A methionine on a helix of the target, a DsrE family protein from a Theionarchaea archaeon, sits where several heavy-chain residues of an antibody Fv converge. The interfaces and outcomes described here are computed predictions, and none comes from an assay.

Target sequence: MRIGIMLLTGPYQCESSDTVLHVVEAFLRKGHIVEGVFLFMDGVYNMNKYVNPSGERSIVELMDRVGERVPITACSACAQFRGMKKEFSTKNITLGGLGDLVRLMQKCDRFLVFGG

Starting binder: VH: QVQLTESGPGLVAPSQSLSITCTVSGFPLAEFNIHWVRQPPGKGLEWLVVILLFGLTVYNSALKSRLSISKDNSKSQVFLKMNSLQTDDTAMYYCARGAAMEYWGQGTTLTVSS VL: DIELTQSPATLSVTPGDSVSLSCRASQSVSSYLHWYQQKSHESPRLLIKYASESLSGIPSRFSGSGSGTDFTLSINSVETEDFGMYFCQQGYGEEYTFGGGTKLEIK

Predicted complex (target, then binder):
């Protein structure tokens, strides 16, 4: 099965970032294809390498490791509205737009939304 | 079971508008992509438009000025409108579900003739 | 716009023959290419998705291969029910496009 994922919320605000990390791993372990993760709205905070609170495991670093295996695209307009520059992004997450989201939706058997 | 059914006017005069409906069942319309594809008699398939999740749409750029798509998730219906019809718009019109278009309706014929 | 060229336009065979149908894209579509069969007076039927993925209910004699720009649909031991039109379609771009089709007919 080919799966696309949208994440709407940032790290540490709710369980959705953790859920996406676990869901992606579970789908890959079951032999499914994860076509990509699209970070939308506040979800773009998951790309920000400066979100690194003391005493917590780094959700942003874990998301970047997912990005080694699965394409992760952050909405560039959403990042701009939040004052984020390209330099803030972790290594394995790319900036993109609604055209990338549209193409992702057209490549998947299922498209799942977290953080709504 | 998944079903799609097209319905339309059958015969329309040139310069008028087409309005056709895809009625779906067996799945929640809000969760799936729905395409319109047409086939002129004896010819190949031409992709027209898709309506995606959240109401996002992509149109065939050659026809975009004449096409409009919308849906009503509560009625499980997708609506296609095409303006300024000409005789070469005569075709079978299909709706189809999915990224890879695994499910198709049986089609509805449109004839544009005076 | 991504153009798909199917060849040959017509393929005449005897039942039992094995055949290959070609689809070439004007630019890379990665693996996002699908194959459809259409018999007379019927809707298209999806045979192969994402270049090579099989579908439940499609006979195993149908298989797909290729990536990028060159794709092949193979039919091992053609049966009489297989005669009809075959279309490729790309889903890589925002706008979908179909190839012009290959007619598979009895010799």
């Amino acid at each position: 099965m080919r799966i696309g994922i949208m994440l709407l919320t940032g790290p540490y605000q709710c369980e959705s970032s953790d859920t996406v990390l676990h869901v992606v791993e579970a789908f890959l372990r079951k032999g499914h294809i994860v076509e990509g993760v699209f970070l939308f709205m506040d979800g773009v905070y998951n790309m920000n390498k400066y979100v690194n609170p003391s005493g917590e495991r780094s959700i942003v670093e874990l998301m970047d490791r997912v990005g080694e295996r699965v394409p992760i695209t952050a909405c560039s307009a959403c990042a701009q509205f939040r004052g984020m520059k390209k330099e803030f992004s972790t290594k394995n997450i790319t900036l993109g737009g609604l055209g990338d989201l549209v193409r992702l939706m057209q490549k998947c058997d299922r498209f799942l939304v977290f953080g709504g | 079971q998944v079903q799609l059914t097209e319905s339309g006017p059958g015969l329309v005069a040139p310069s008028q508008s087409l309005s056709i409906t895809c009625t779906v069942s067996g799945f929640p319309l809000a969760e799936f992509n729905i395409h319109w594809v047409r086939q002129p008699p004896g010819k190949g398939l031409e992709w027209l438009v898709v309506i995606l999740l959240f109401g996002l749409t992509v149109y065939n750029s050659a026809l975009k000025s004449r096409l409009s798509i919308s849906k009503d998730n509560s009625k499980s219906q997708v609506f296609l409108k095409m303006n300024s019809l000409q005789t070469d718009d005569t075709a079978m019109y299909y709706c189809a579900r999915g990224a890879a278009m695994e499910y198709w309706g049986q089609g509805t014929t449109l004839t544009v003739s005076s | 716009d991504i153009e798909l060229t199917q060849s040959p336009a017509t393929l005449s065979v005897t039942p039992g023959d094995s055949v290959s149908l070609s689809c070439r894209a004007s630019q890379s579509v990665s693996s996002y290419l699908h194959w459809y069969q259409q018999k007379s007076h019927e809707s298209p039927r999806l045979l192969i998705k994402y270049a090579s993925e099989s579908l439940s209910g499609i006979p195993s004699r149908f298989s797909g291969s290729g990536s990028g720009t060159d794709f092949t649909l193979s039919i091992n031991s053609v049966e009489t029910e297989d005669f009809g039109m075959y279309f490729c379609q790309q889903g890589y771009g925002e706008e979908y496009t179909f190839g012009g089709g290959t007619k598979l007919e009895i010799k």

Numbering runs sequentially along each chain. That methionine is the target's Met105, and its helix also carries Val102, Arg103, Gln106 and Lys107. A loop holding Cys108 and Asp109 follows, with Arg2, Arg110 and Phe111 on nearby strands. Each trial is compared with the template, the best design so far, which is initially the starting binder.

## Trial 1

Q: How does light-chain Lys49Asn/Tyr96Leu alter the interaction with the target?

A: The predicted interaction is diminished, so the template stays. Framework Asn49 loses lysine's salt bridge to the target's Asp109. In CDR-L3, Tyr96 lay against the target's Gln106 and hydrogen-bonded to its backbone, whereas leucine has no hydroxyl and only grazes it. Either loss could be responsible.

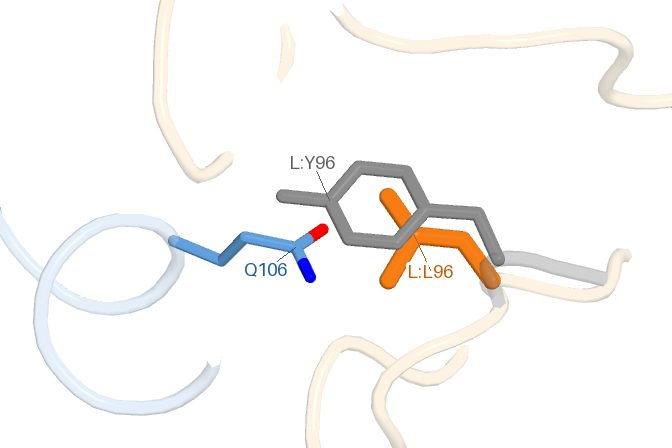
Light-chain Tyr96Leu beside target Gln106, with the old side chain gray, the new one orange and target residues blue. The close-ups each come from a single predicted structure, whose polar contacts are dashed; only those that persist from model to model count as bonds in the text.

## Trial 2

Q: Can I order heavy-chain Phe32Ser with light-chain Tyr96Glu without worrying about losing binding?

A: Yes, predicted binding holds about steady, and the template stays. Ser32 in CDR-H1 gives up phenylalanine's contact with the target's Arg110. Glu96, unlike leucine, still hydrogen-bonds to target Gln106, which suggests that a polar link matters more here than a ring.

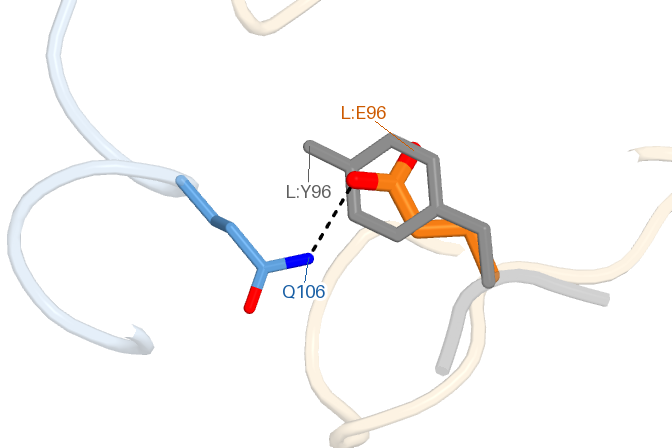
Light-chain Tyr96Glu beside target Gln106.

## Trial 3

Q: Is heavy-chain Leu52Val with light-chain Glu53Gln likely to make the binder stickier?

A: No, it is predicted to be far less sticky, and both swaps are dropped. In CDR-H2, the shorter valine keeps the target's Met105 but no longer reaches Val102. In CDR-L2, uncharged glutamine forfeits the salt bridge to target Arg2. Hydrophobic and charged contacts go together, so their costs cannot be separated.

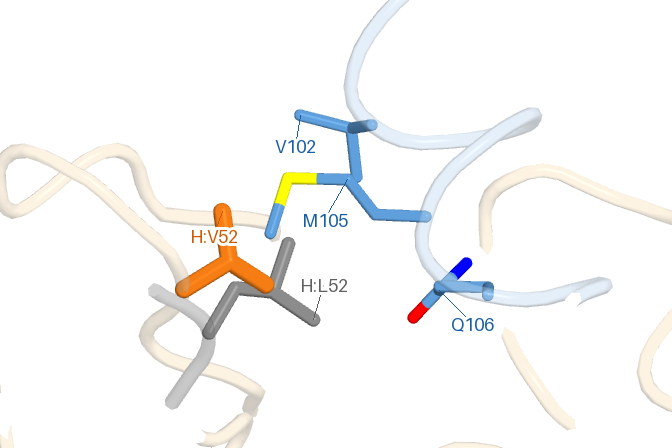
Heavy-chain Leu52Val with target Val102, Met105 and Gln106.

## Trial 4

Q: Is heavy-chain Leu56Met with light-chain Tyr50Glu a neutral change for binding?

A: No, it is predicted to be highly detrimental, and the template stands. Leu56 in CDR-H2 rested on the target's Met105. Tyr50 in CDR-L2 lay against target Arg2 and Lys107 and hydrogen-bonded to the Lys107 backbone. Glutamate might seem suited to those basic neighbors, but the variant yields no reliable binding arrangement, so its contacts cannot be read.

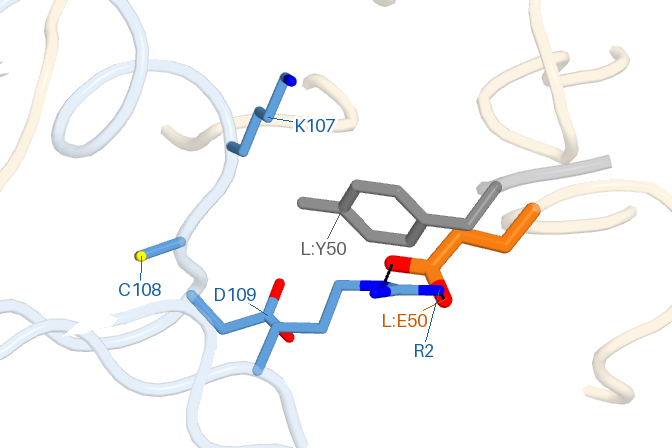
Light-chain Tyr50Glu with target Arg2, Lys107, Cys108 and Asp109.

## Trial 5

Q: Would you expect heavy-chain Asn33Lys/Val58Ile to loosen the binder's hold?

A: Yes, the predicted hold loosens greatly, and neither swap is kept. Asn33 in CDR-H1 hydrogen-bonded to the backbone of the target's Met105, while Val58 in CDR-H2 only skimmed target Val102 and Gln106. The variant's placement is again uncertain. A long, charged lysine may fit poorly where a compact amide met the backbone.

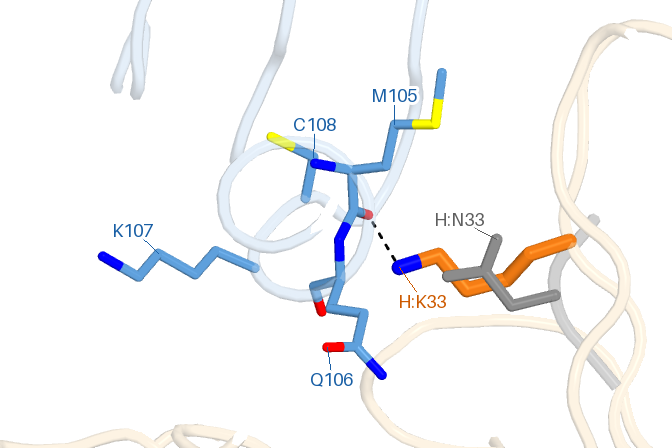
Heavy-chain Asn33Lys with target Met105, Gln106, Lys107 and Cys108.

## Trial 6

Q: How does heavy-chain Leu56Met with light-chain Tyr32Gln alter the interaction?

A: The modelled interaction is diminished, and the template stays. Tyr32 in CDR-L1 hydrogen-bonded to the target's Glu35 and lay against Glu35 and Lys107. The binder now docks differently: Gln32 bonds to target Asp100, and Met56 meets Phe40 instead of Met105. One or both original side chains probably help fix the orientation.

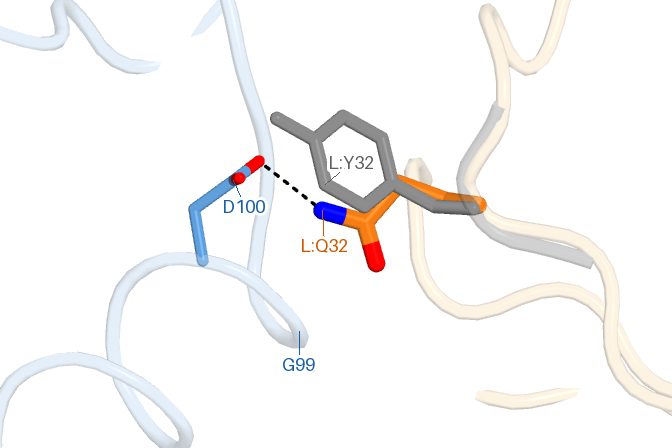
Light-chain Tyr32Gln with target Gly99 and Asp100, the old binder overlaid on the new pose.

## Trial 7

Q: Can I order heavy-chain Val58Ala/Ala99Pro without worrying about losing binding?

A: Yes, predicted binding improves, and this becomes the template. Position 58 stays marginal. In CDR-H3, Ala99 touched the target's Gln106 and Lys107, whereas proline lies along Lys107, Cys108 and Asp109. Its rigid ring may suit the end of the helix, though Ala58 could contribute. Light-chain Tyr92 gains a backbone hydrogen bond to target Lys107, while light-chain Lys49 loses its salt bridge, which therefore looks dispensable.

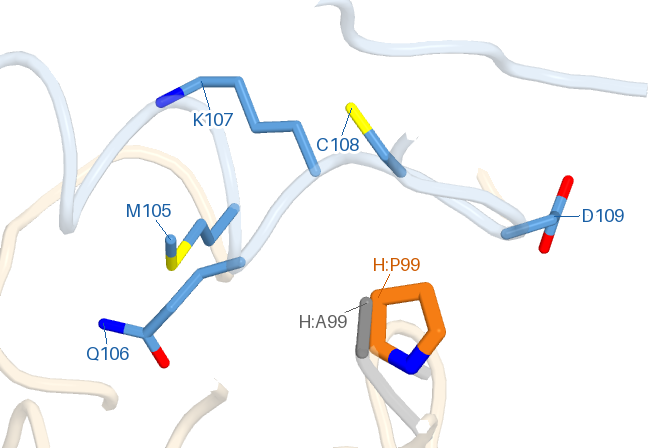
Heavy-chain Ala99Pro beside the target stretch from Met105 to Asp109.

## Trial 8

Q: Is heavy-chain Asn33Phe with light-chain Tyr96Ser likely to make the binder stickier?

A: No, it is predicted to be less sticky, so the template stays. Phe33 touches the target's Met105 but cannot replace asparagine's hydrogen bond to its backbone. Ser96 keeps a hydroxyl yet seems too short to reach target Gln106. Both swaps remove a bond to the helix backbone, a plausible cause.

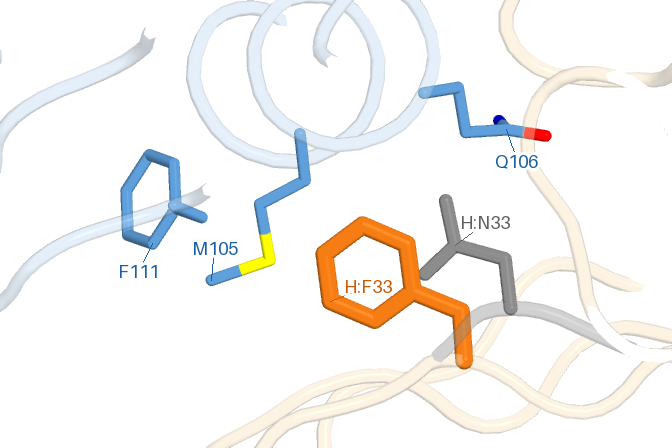
Heavy-chain Asn33Phe with target Met105, Gln106 and Phe111.

## Trial 9

Q: Is heavy-chain Pro99Ala with light-chain Glu53Gln a neutral change?

A: No, it is predicted to be detrimental, and both swaps are dropped. Alanine retreats from the target's Cys108 and Asp109, and the bond from light-chain Tyr92 to target Lys107 disappears. Gln53 again loses target Arg2. The light-chain Lys49 salt bridge returns, but apparently cannot compensate.

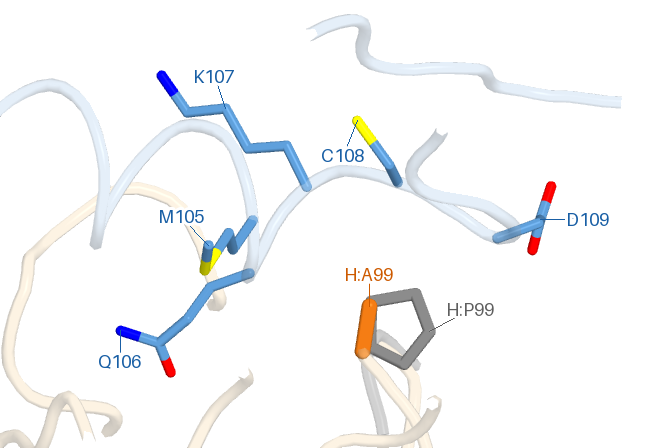
Heavy-chain Pro99Ala beside the target stretch from Met105 to Asp109.

## Trial 10

Q: Would you expect heavy-chain Leu53Gln with light-chain Gly93Asp to loosen the hold?

A: No, the predicted hold tightens, and this becomes the template. Gln53 in CDR-H2 keeps the target's Met105 but lets go of Phe111, while heavy-chain Val50 gains contact with target Gln106. Asp93 in CDR-L3, like glycine, only brushes target Arg103 and Gln106. The contacts do not clearly explain the gain, though a negative charge near Arg103 may help.

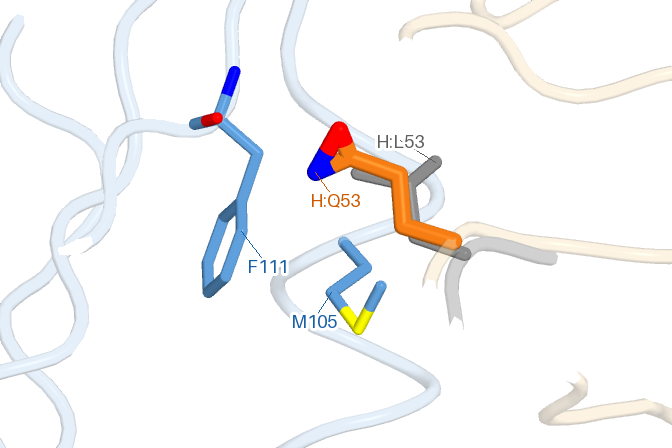
Heavy-chain Leu53Gln with target Met105 and Phe111.

## Trial 11

Q: How does heavy-chain Thr57Ser with light-chain Tyr92Glu alter the interaction?

A: The predicted interaction is essentially unaltered, and the template stays. Glu92 in CDR-L3 keeps the backbone bond to the target's Lys107 and adds salt bridges to Arg103 and Lys107. Ser57 in CDR-H2 loses a faint touch on target Val102, while heavy-chain Gln53 and Leu56 shed helix contacts. Gains and losses may cancel.

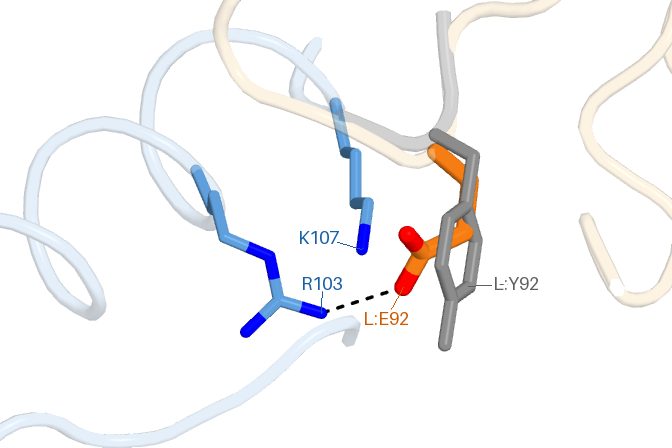
Light-chain Tyr92Glu with target Arg103 and Lys107.

## Trial 12

Q: Can I order heavy-chain Leu52Val with light-chain Ser31Asp without worrying about losing binding?

A: No, predicted binding drops, so the template stays. Asp31 in CDR-L1 forms a salt bridge to the target's Arg2, where serine had no lasting contact. Val52, however, loses target Val102 and Gln106, and heavy-chain Leu56 slips off Met105. Both designs carrying this valine fare worse, suggesting that leucine's reach matters.

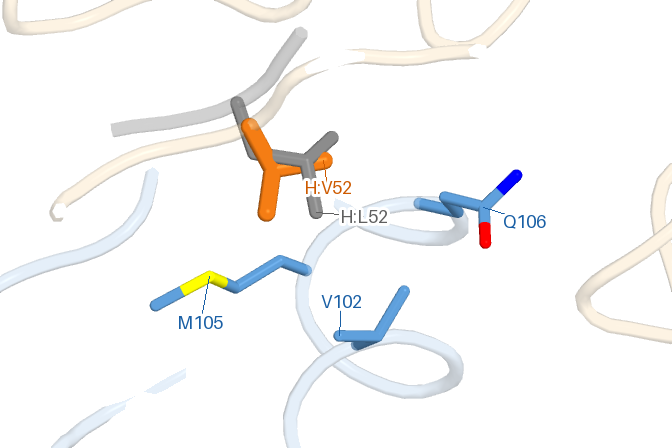
Heavy-chain Leu52Val with target Val102, Met105 and Gln106.

## Trial 13

Q: Is heavy-chain Met101Leu with light-chain Tyr92Glu likely to make the binder stickier?

A: No, predicted binding is about unchanged, and the template stays. Position 101 in CDR-H3 makes no stable target contact with either side chain. Glu92 again pairs with the target's Arg103 and Lys107, but light-chain Glu94 loses its own bridge to Arg103. The new acid may partly be taking over an existing partner.

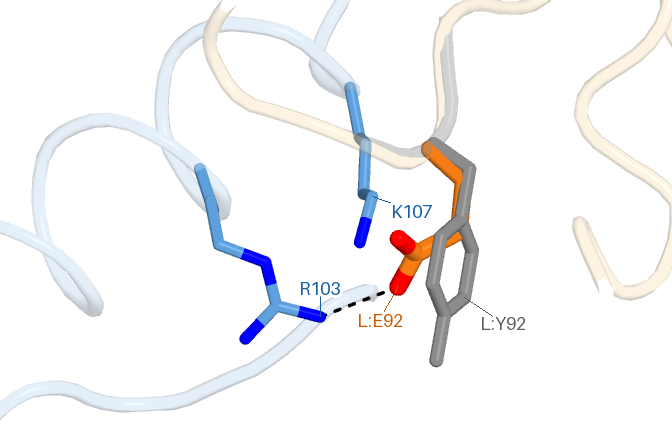
Light-chain Tyr92Glu with target Arg103 and Lys107.

## Trial 14

Q: Is heavy-chain Pro28Ser with light-chain Asp93Asn a neutral change?

A: No, it is predicted to be detrimental, and neither swap is kept. Position 28 in CDR-H1 stays off the target, and Asn93 remains at the fringe of target Arg103 and Gln106. Yet heavy-chain Val50, Leu52 and Leu56 all lose helix contacts. The effect seems indirect, perhaps through lost charge or a more flexible loop.

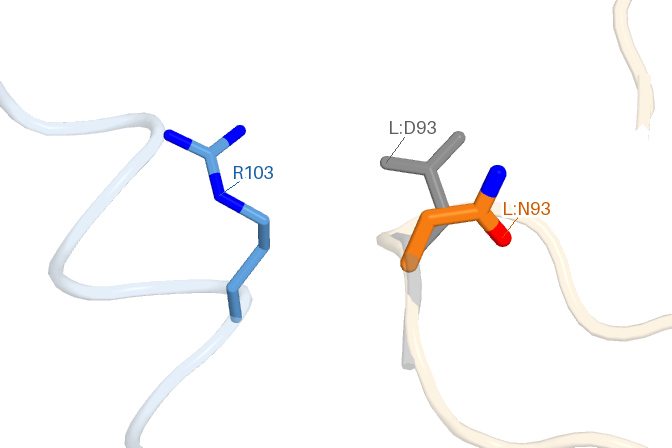
Light-chain Asp93Asn near target Arg103.

## Trial 15

Q: Would you expect heavy-chain Phe32Val/Pro99Arg to loosen the hold?

A: Yes, the predicted hold loosens greatly, and the template stands. Val32 loses the target's Arg110. Arg99 spreads along target Gln106 to Asp109 and hydrogen-bonds to the Met105 and Cys108 backbones, but heavy-chain Val50 and Leu56 lose helix contacts. Since losing Phe32 was tolerated in trial 2, a bulky positive side chain beside a basic patch is the likelier cause.

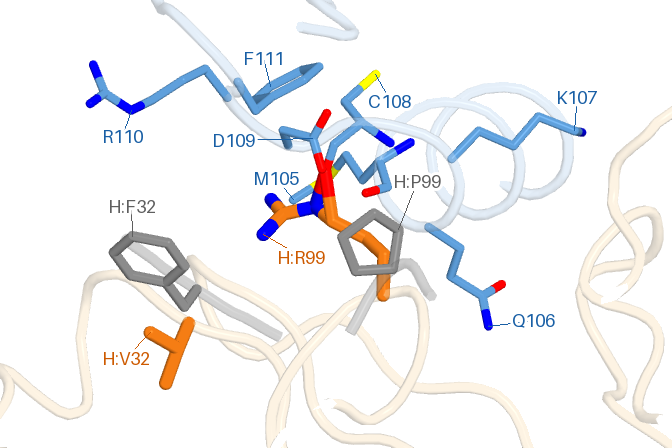
Heavy-chain Pro99Arg and Phe32Val beside the target stretch from Met105 to Phe111.

## Trial 16

Q: How does light-chain Asp93Gln/Glu94Gln alter the interaction?

A: The predicted interaction is diminished, and the template stays. Gln93 remains peripheral. Gln94 keeps its backbone bond to the target's Gln106, touches Val102 and Arg103, and bonds to the Gly99 backbone, but the salt bridge to Arg103 is gone. Neutral amides seem a poor substitute for acids here.

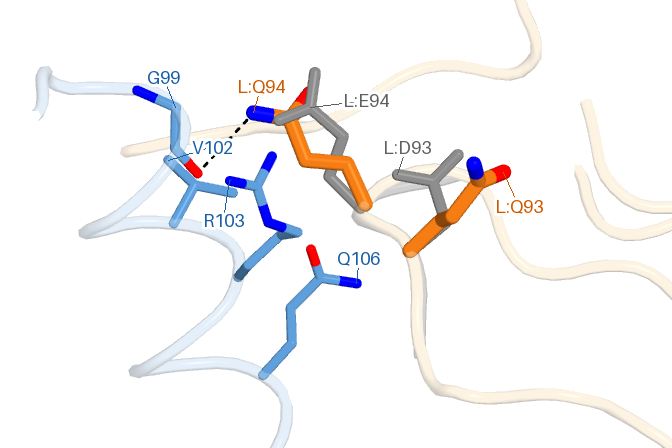
Light-chain Glu94Gln and Asp93Gln with target Gly99, Val102, Arg103 and Gln106.

## The resulting design

The best design is the template from trial 10, carrying heavy-chain Leu53Gln/Val58Ala/Ala99Pro and light-chain Gly93Asp. It is predicted to bind far better than the starting binder, with a confidently modelled interface.

Final binder: VH: QVQLTESGPGLVAPSQSLSITCTVSGFPLAEFNIHWVRQPPGKGLEWLVVILQFGLTAYNSALKSRLSISKDNSKSQVFLKMNSLQTDDTAMYYCARGPAMEYWGQGTTLTVSS VL: DIELTQSPATLSVTPGDSVSLSCRASQSVSSYLHWYQQKSHESPRLLIKYASESLSGIPSRFSGSGSGTDFTLSINSVETEDFGMYFCQQGYDEEYTFGGGTKLEIK

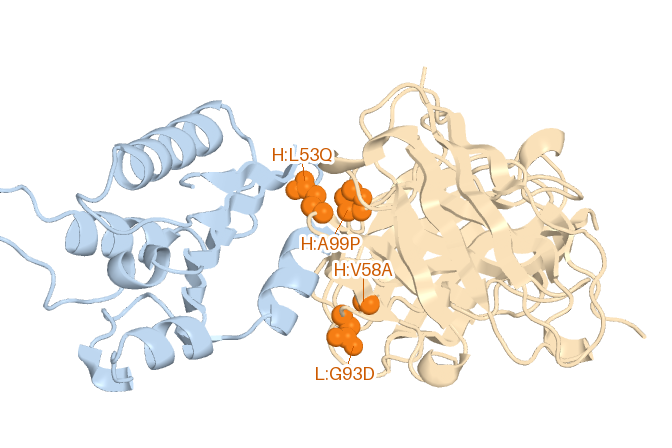
The whole final complex, with the target pale blue, the binder pale orange and side chains that differ from the start as orange spheres.

## What this target wants

Because swaps came in pairs, single-position preferences are inferences. The predictions favor hydrophobic cover over the target's Val102 and Met105 from heavy-chain Leu52 and Leu56, with heavy-chain Phe54 reaching the adjoining strands. They also favor compact, rigid heavy-chain Pro99 against target Lys107 to Asp109.

The favored designs hydrogen-bond to the helix: heavy-chain Asn33 to target Met105, light-chain position 96 to Gln106, and light-chain Tyr50 to Lys107. They keep light-chain Tyr32 against target Glu35. Acids suit the target's arginines, with light-chain Glu53 at Arg2, and light-chain Glu94 and nearby Asp93 at Arg103.

The predictions argue against shortening heavy-chain Leu52, putting methionine at heavy-chain 56, placing long positive side chains at heavy-chain 33 or 99, neutralizing those acids, or removing the light-chain tyrosines at 32 and 50. Extra salt bridges bring no predicted gain in these trials, where they come at the expense of existing contacts with the target's helix.